The target is S-adenosylmethionine decarboxylase.

Target sequence: MIYHKHLLVNAKVNNPINTEESGIEFLKNLVNQINMKIIKGPFASYVDAPGNRGLTAIVMIETSHIAFHIWDELDPALIQFDLYTCGQLDLDAVLKTFGSQFDIKEIDWVLFDRESGFVVEAQSS

Starting nanobody, numbered sequentially like the target: QVQLVESGGGSVQAGGSLRLSCAASGSISSIRYLGWFRQAPGKEREGVAALDLDLGLKYYANSVKGRFTVSLDNAKNTVYLQMNSLKPEDTALYYCAASLGAVSRPRRPSYYDYWGQGTQVTVSA

Backbone model:
């Protein structure tokens, strides 16, 4: 069966990732925890531009992609995260990986079923 | 069977603080989510905060972020809602609720099976 799941997460954290190596390591760990397979990357780049400092990391997985951005000039820092997959998605495993990695002050998320538009399957609110 | 008993409500002036308690008894090891809800006169019951006991994640309504904090005392089987910087619009009957399973919307009342009787919070200008 082919799925069309899209998870978006917005989080504010006290301990952001700010090195390319750590961003890559986070994505490798996440892909393993959700039992998926990397096909390209991960890739990460730290943007050191005043007013827009932060890390971008992305990975291609067998069933699509994961990407995130962290703005570490904010206190707490802001994470924007997206995961698209055509396979099954273990939402609890993704959220557990976030909770293990970050000291989360605020978190919101929405899971879409995108097969026939944008249908909210689950959300934090 | 789960029983929930709220306490700690009362009257306070704007800017003040209150801490609500929700004591849980019965089959409490089966609880997955504990939520705080409120209902002002003439309004629909709304989710204020929720705690995912398996993942330790906490969710808050936008109107209370930064002011309210949910916490758990496992030794007392009691969840707390610390309410700081209270405003007149926080005036409502506050309820504790529990769900035994995963919920797709942790702050929606319809996903909770067990409810307390409620405790009144009144915030004067």
């Amino acid at each position: 069966m082919i799925y069309h799941k899209h998870l978006l997460v917005n989080a504010k954290v006290n301990n952001p990732i700010n090195t390319e190596e750590s961003g890559i390591e986070f994505l490798k760990n996440l892909v393993n925890q959700i039992n998926m397979k990397i096909i390209k990357g991960p890739f990460a780049s730290y943007v050191d531009a005043p007013g827009n400092r932060g890390l971008t990391a992305i990975v291609m997985i067998e069933t699509s992609h994961i990407a995130f951005h962290i703005w570490d000039e904010l206190d707490p820092a802001l994470i924007q995260f997206d995961l698209y997959t055509c396979g099954q998605l273990d939402l609890d495993a993704v959220l557990k990986t976030f909770g293990s990695q970050f000291d989360i002050k605020e978190i919101d998320w929405v899971l879409f079923d995108r097969e026939s538009g944008f249908v909210v399957e689950a959300q934090s609110s | 069977q789960v029983q929930l008993v709220e306490s700690g409500g009362g009257s306070v002036q704007a800017g003040g603080s209150l801490r609500l308690s929700c004591a849980a008894s019965g089959s409490i090891s089966s609880i997955r989510y504990l939520g705080w809800f409120r209902q002002a006169p003439g309004k629909e019951r709304e989710g204020v905060a929720a705690l995912d006991l398996d993942l330790g994640l906490k969710y808050y309504a936008n109107s209370v972020k930064g002011r309210f904090t949910v916490s758990l005392d496992n030794a007392k089987n009691t969840v707390y809602l610390q309410m700081n910087s209270l405003k007149p619009e926080d005036t409502a009957l506050y309820y504790c609720a529990a769900s035994l399973g995963a919920v797709s919307r942790p702050r929606r009342p319809s996903y909770y099976d067990y409810w307390g009787q409620g405790t009144q919070v009144t915030v004067s200008a």

All structures and binding effects described here are computed predictions, and none has been measured.

The first step is R105F, in the nanobody's CDR3, and predicted affinity increases. The arginine lies against target Q123, whereas the phenylalanine covers the target strand from V120 through E121 and A122 to Q123. A flat, nonpolar ring probably buries this surface more effectively than a flexible, charged chain. Elsewhere, binder L55 gains contact with target K96, and binder P106 with target W109. This variant becomes the template, the best design so far, on which further swaps are made.

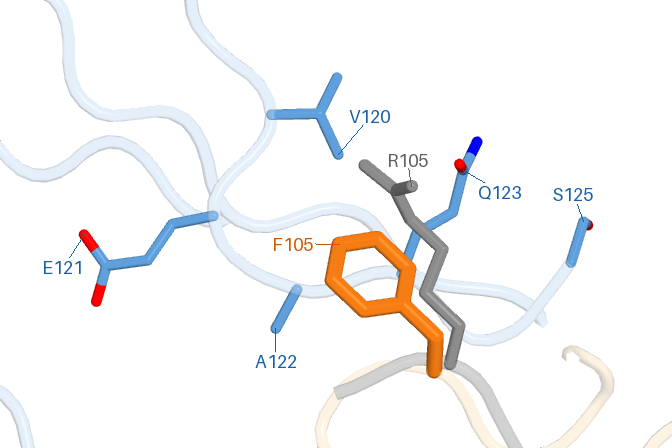
R105F beside target V120 to Q123 and S125, with the old side chain in gray, the new one in orange and the target in blue. The close-ups each come from a single predicted structure, whose polar contacts are dashed; the discussion ignores those that don't recur across predictions.

With L57V/Y59I/S104R/F105V, predicted binding is much weaker, and no reliable bound structure emerges. In the template's CDR2, L57 rests on target L95, while Y59 lies against target I107, W109 and S124 and hydrogen-bonds to W109. In CDR3, S104 and F105 meet the strand around target A122. The swaps shorten a leucine, remove two aromatic rings and put a bulky charge in place of serine. Any of these could matter, and the set is discarded.

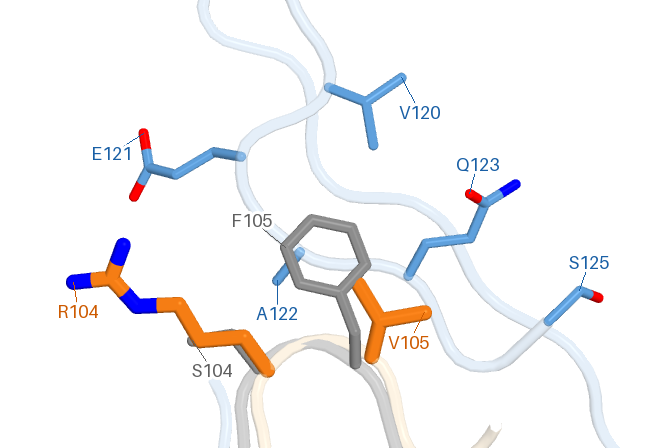
S104R/F105V laid onto the template's pose, with target V120 to Q123 and S125.

The CDR3 swap P106I has a positive predicted effect. Like the proline, the isoleucine touches target W109 and S124, but it adds a hydrogen bond between its backbone and that of target Q123. Proline has no amide hydrogen to donate, so replacing it plausibly lets the loop pair with the target strand while keeping a nonpolar group against the tryptophan. Framework residue K65 of the binder also settles against target E106. I106 joins F105 in the template.

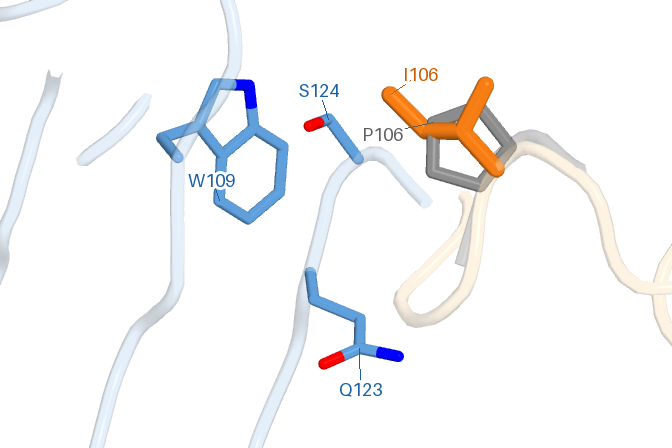
P106I with target W109, Q123 and S124.

After L55I, in CDR2, predicted affinity is essentially unchanged. The template's leucine touches D92 and K96 on a target helix, and the isoleucine reaches target L95 as well. The two side chains are alike in size and hydrophobicity, and the extra contact brings no clear benefit. The template keeps L55.

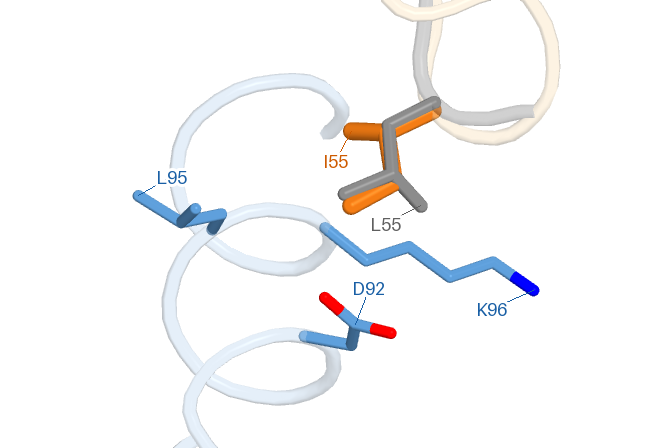
L55I with target D92, L95 and K96.

Next comes R107L, in CDR3, and the modelled interface deteriorates sharply. The arginine lies against S125, the last residue of the target sequence, and forms no salt bridge with the target. Leucine removes its charge and some of its reach, and the complex can no longer be modelled with confidence. So modest a contact does not explain so large a loss. The swap is set aside.

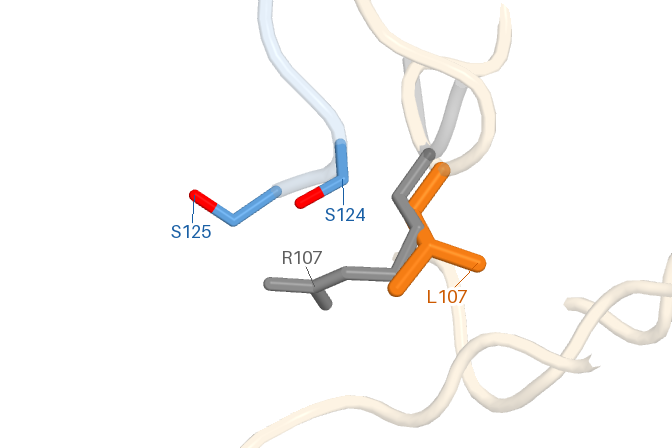
R107L superimposed on the template's pose, near target S124 and S125.

R107H, at the same binder position, gives far lower predicted affinity. Histidine can form hydrogen bonds, but it is shorter than arginine and mostly neutral, and the variant finds no dependable placement on the target. Simply offering a polar group beside target S125 appears insufficient in this template, which retains R107.

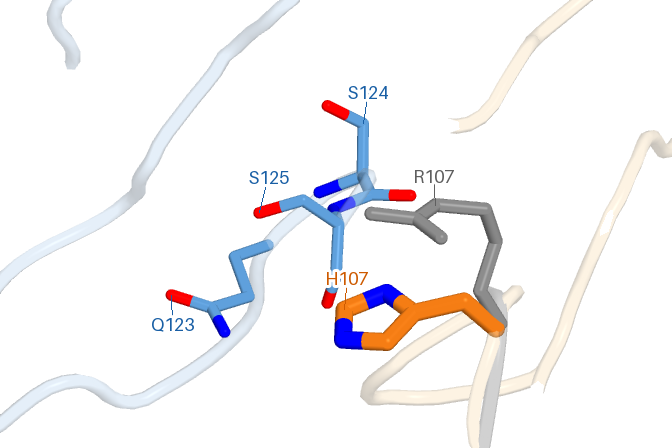
R107H laid onto the template's pose, with target Q123, S124 and S125.

The predicted effect of S104P is neutral. In this CDR3 position, serine and proline both touch target A122 and both make a backbone hydrogen bond to target Q123. Since proline cannot donate such a bond, the binder presumably contributes its carbonyl oxygen, which is available whatever the side chain. The serine hydroxyl seems dispensable, but with nothing gained S104 stays.

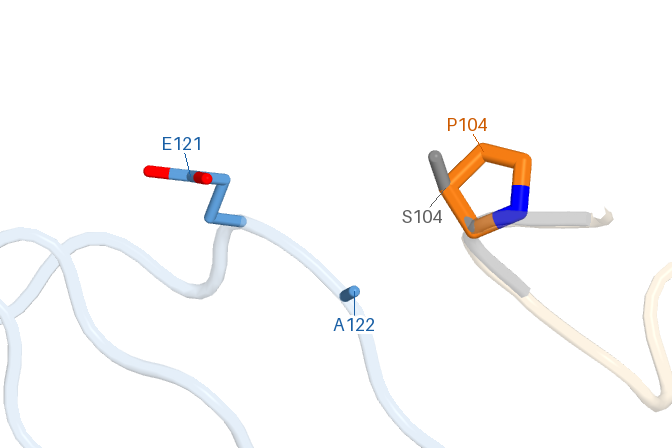
S104P next to target E121 and A122.

The step R32T/Y59G/F105I/I106M makes predicted binding much weaker. In the template, R32 of CDR1 forms a salt bridge with target D92, which threonine cannot reproduce. Glycine removes the whole Y59 side chain from the patch around target W109, and the CDR3 swaps reshape the groups lying along target V120 to S124. With no trustworthy structure for the variant, the loss cannot be divided among these changes. None is kept.

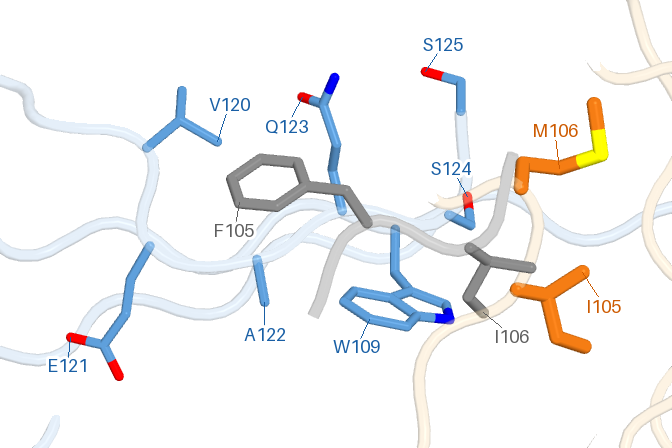
F105I/I106M superimposed on the template's pose, with target W109 and V120 to S125.

Y59V alone causes predicted affinity to decrease steeply. The binder's tyrosine spans target I107, W109 and S124 and hydrogen-bonds to W109, and without it no convincing complex is obtained. Valine is nonpolar too, but it is much shorter and has no hydroxyl, so reach, aromatic surface or hydrogen bonding is probably what counts. Loss of this tyrosine may also have contributed in the earlier combinations containing Y59I and Y59G. Y59 remains.

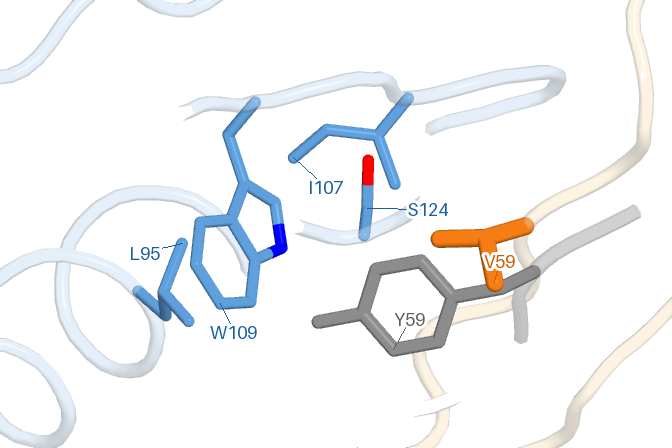
Y59V placed in the template's pose, among target L95, I107, W109 and S124.

With K58T/S104P/F105R/I106V, predicted binding stays about level. At CDR2 position 58, threonine only grazes target I107, as lysine does. Binder P104 keeps the backbone bond to target Q123 but loses touch with A122. The restored arginine at 105 covers less of the strand than phenylalanine, meeting target V120 and Q123, but it hydrogen-bonds to the V120 backbone. Binder V106 preserves the isoleucine's contacts and adds a backbone bond to target S125, while binder L55 slips away from target K96. New hydrogen bonds may offset lost packing, though the individual effects are not separated. The template is unchanged.

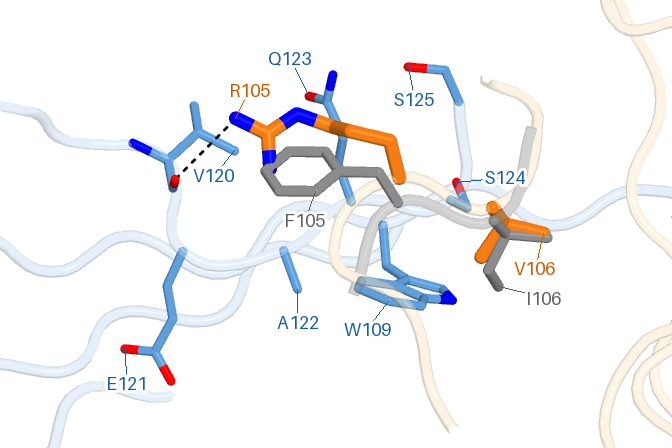
F105R/I106V with target W109 and V120 to S125.

For R32G/L57G/F105P/R107T, the predicted effect is strongly negative. The glycines remove the side chains that meet D92 and L95 on the target helix. Proline replaces the ring covering target V120 to Q123 and restricts the CDR3 backbone, and threonine replaces the arginine beside target S125. Both the helix and the strand thus lose partners at once, and the binding geometry becomes too uncertain to single out a cause. These swaps are dropped.

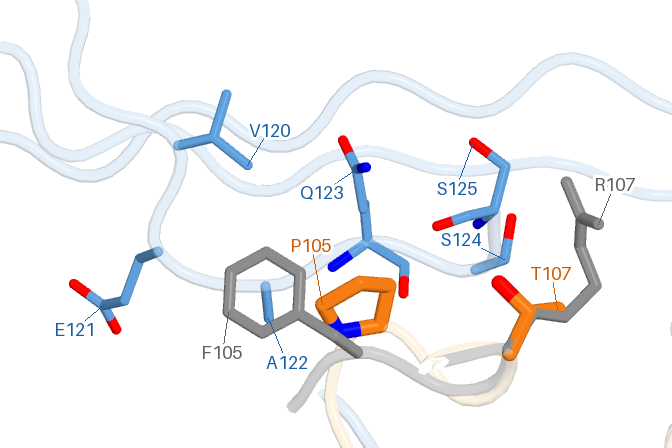
F105P/R107T laid onto the template's pose, along target V120 to S125.

S104G leaves predicted affinity much as it is. Glycine gives up the serine's contact with target A122 but retains the backbone hydrogen bond to target Q123. That both flexible glycine and rigid proline are tolerated suggests that this position works mainly through its main chain. The template again keeps serine.

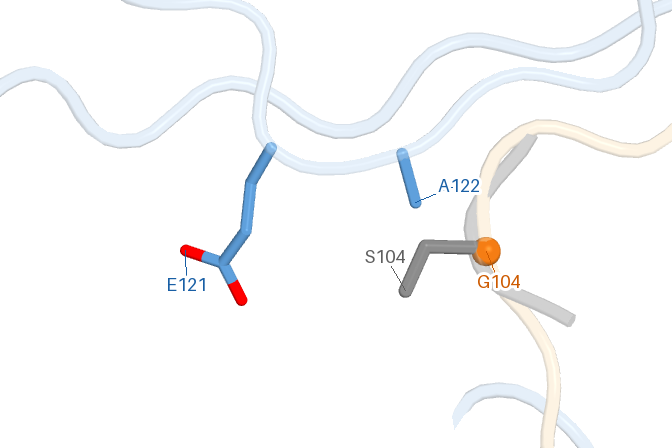
S104G beside target E121 and A122.

Predicted binding is far weaker with R107P. The swap removes the long side chain that meets target S125, along with a backbone amide hydrogen, and no well-defined complex results. Proline might distort CDR3, but leucine and histidine fare similarly without that constraint, so a proline-specific explanation is unnecessary. R107 is retained.

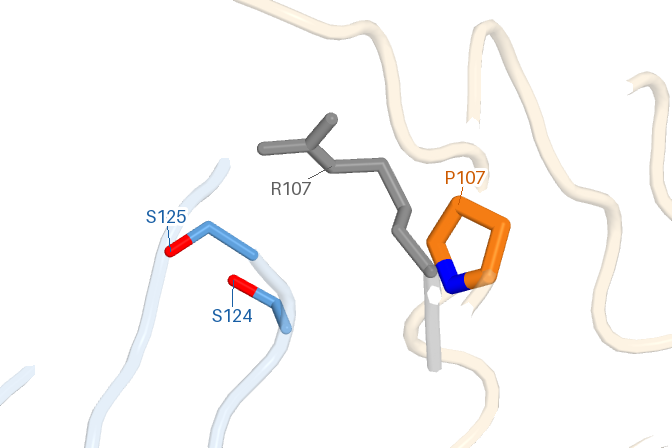
R107P superimposed on the template's pose, near target S124 and S125.

K58G lowers predicted affinity. Lysine and glycine each make only glancing contact with target I107, so the contacts do not account for the difference. Position 58 sits between binder L57 and Y59, and glycine may loosen the backbone that presents them to the target. This would fit the apparent tolerance of threonine, although that was seen only alongside other swaps. The template keeps K58.

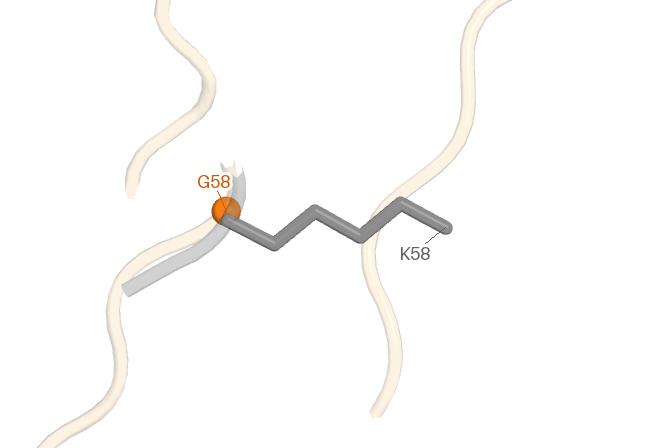
K58G, with no target residue near enough to be drawn.

With R107Q, the modelled interface deteriorates greatly. Glutamine offers a fairly long, polar side chain in place of the arginine against target S125, but no charge, and the variant cannot be placed reliably. Every single swap tried here has now been costly in this template, whether polar or nonpolar, and the contacts do not reveal why. This one is also left behind.

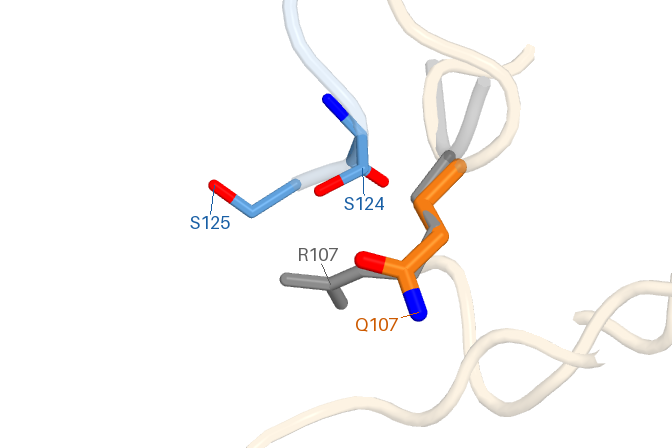
R107Q laid onto the template's pose, beside target S124 and S125.

The step Y33L/L55I/S104T/R107L gives higher predicted affinity. At CDR1 position 33, neither tyrosine nor leucine has a persistent contact with the target. Binder I55 adds target L95 to the contacts with D92 and K96, and binder T104 keeps the backbone bond to target Q123 while losing contact with A122. Binder L107 lies against target S125 as the arginine does, and the unchanged binder V103 now reaches target W109.

On its own, L55I makes no clear difference and R107L is very damaging, so the swaps evidently depend on their context. Y33L or S104T may shift CDR3 in a way that accommodates leucine and brings V103 inward, but neither is tested alone, and no single swap can take the credit. Arginine at 107 is therefore not an absolute requirement. All four swaps enter the template.

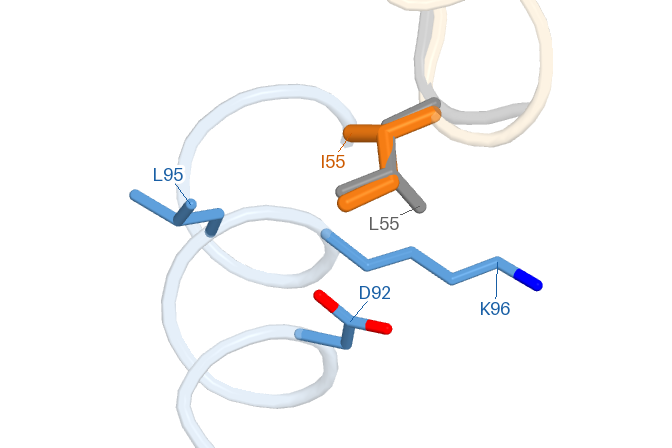
L55I with target D92, L95 and K96.

This template is the best design overall. It carries Y33L/L55I/S104T/R105F/P106I/R107L, its complex is modelled with confidence, and its predicted binding is much stronger than that of the starting nanobody.

Final sequence: QVQLVESGGGSVQAGGSLRLSCAASGSISSIRLLGWFRQAPGKEREGVAALDLDIGLKYYANSVKGRFTVSLDNAKNTVYLQMNSLKPEDTALYYCAASLGAVTFILRPSYYDYWGQGTQVTVSA

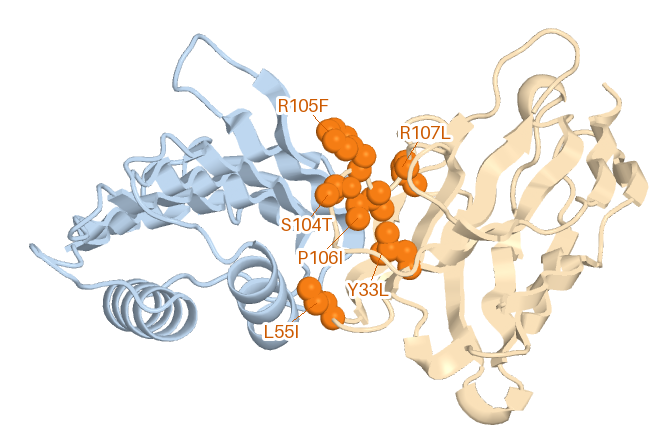
The whole final complex, with the target in pale blue, the binder in pale orange and the side chains that differ from the start as orange spheres.

The predictions favor a binder that covers target W109 and pairs with the backbone of the target's terminal strand. Tyrosine at binder position 59 supplies a ring and a hydrogen bond at W109, supported by nonpolar V103 and I106. Along the strand, the models favor a broad side chain such as phenylalanine at 105, a branched nonpolar residue with a free backbone amide at 106, and main-chain hydrogen bonds from 104 and 106 to target Q123. Position 104 accepts several small side chains.

On the target helix, the best design places aliphatic residues at binder positions 55 and 57 against L95. It also keeps salt bridges from binder R32 to target D92 and from binder K65 to target D108, although neither is tested in isolation. Binder D54 lies close to the like charge of target D92, a possible liability that remains unexplored.

The predictions argue against shrinking Y59, putting glycine at 58, leaving proline at 106, or trimming several contacting side chains together. They also disfavor replacing R107 on its own: leucine is favored there only in company with the swaps at 33, 55 and 104.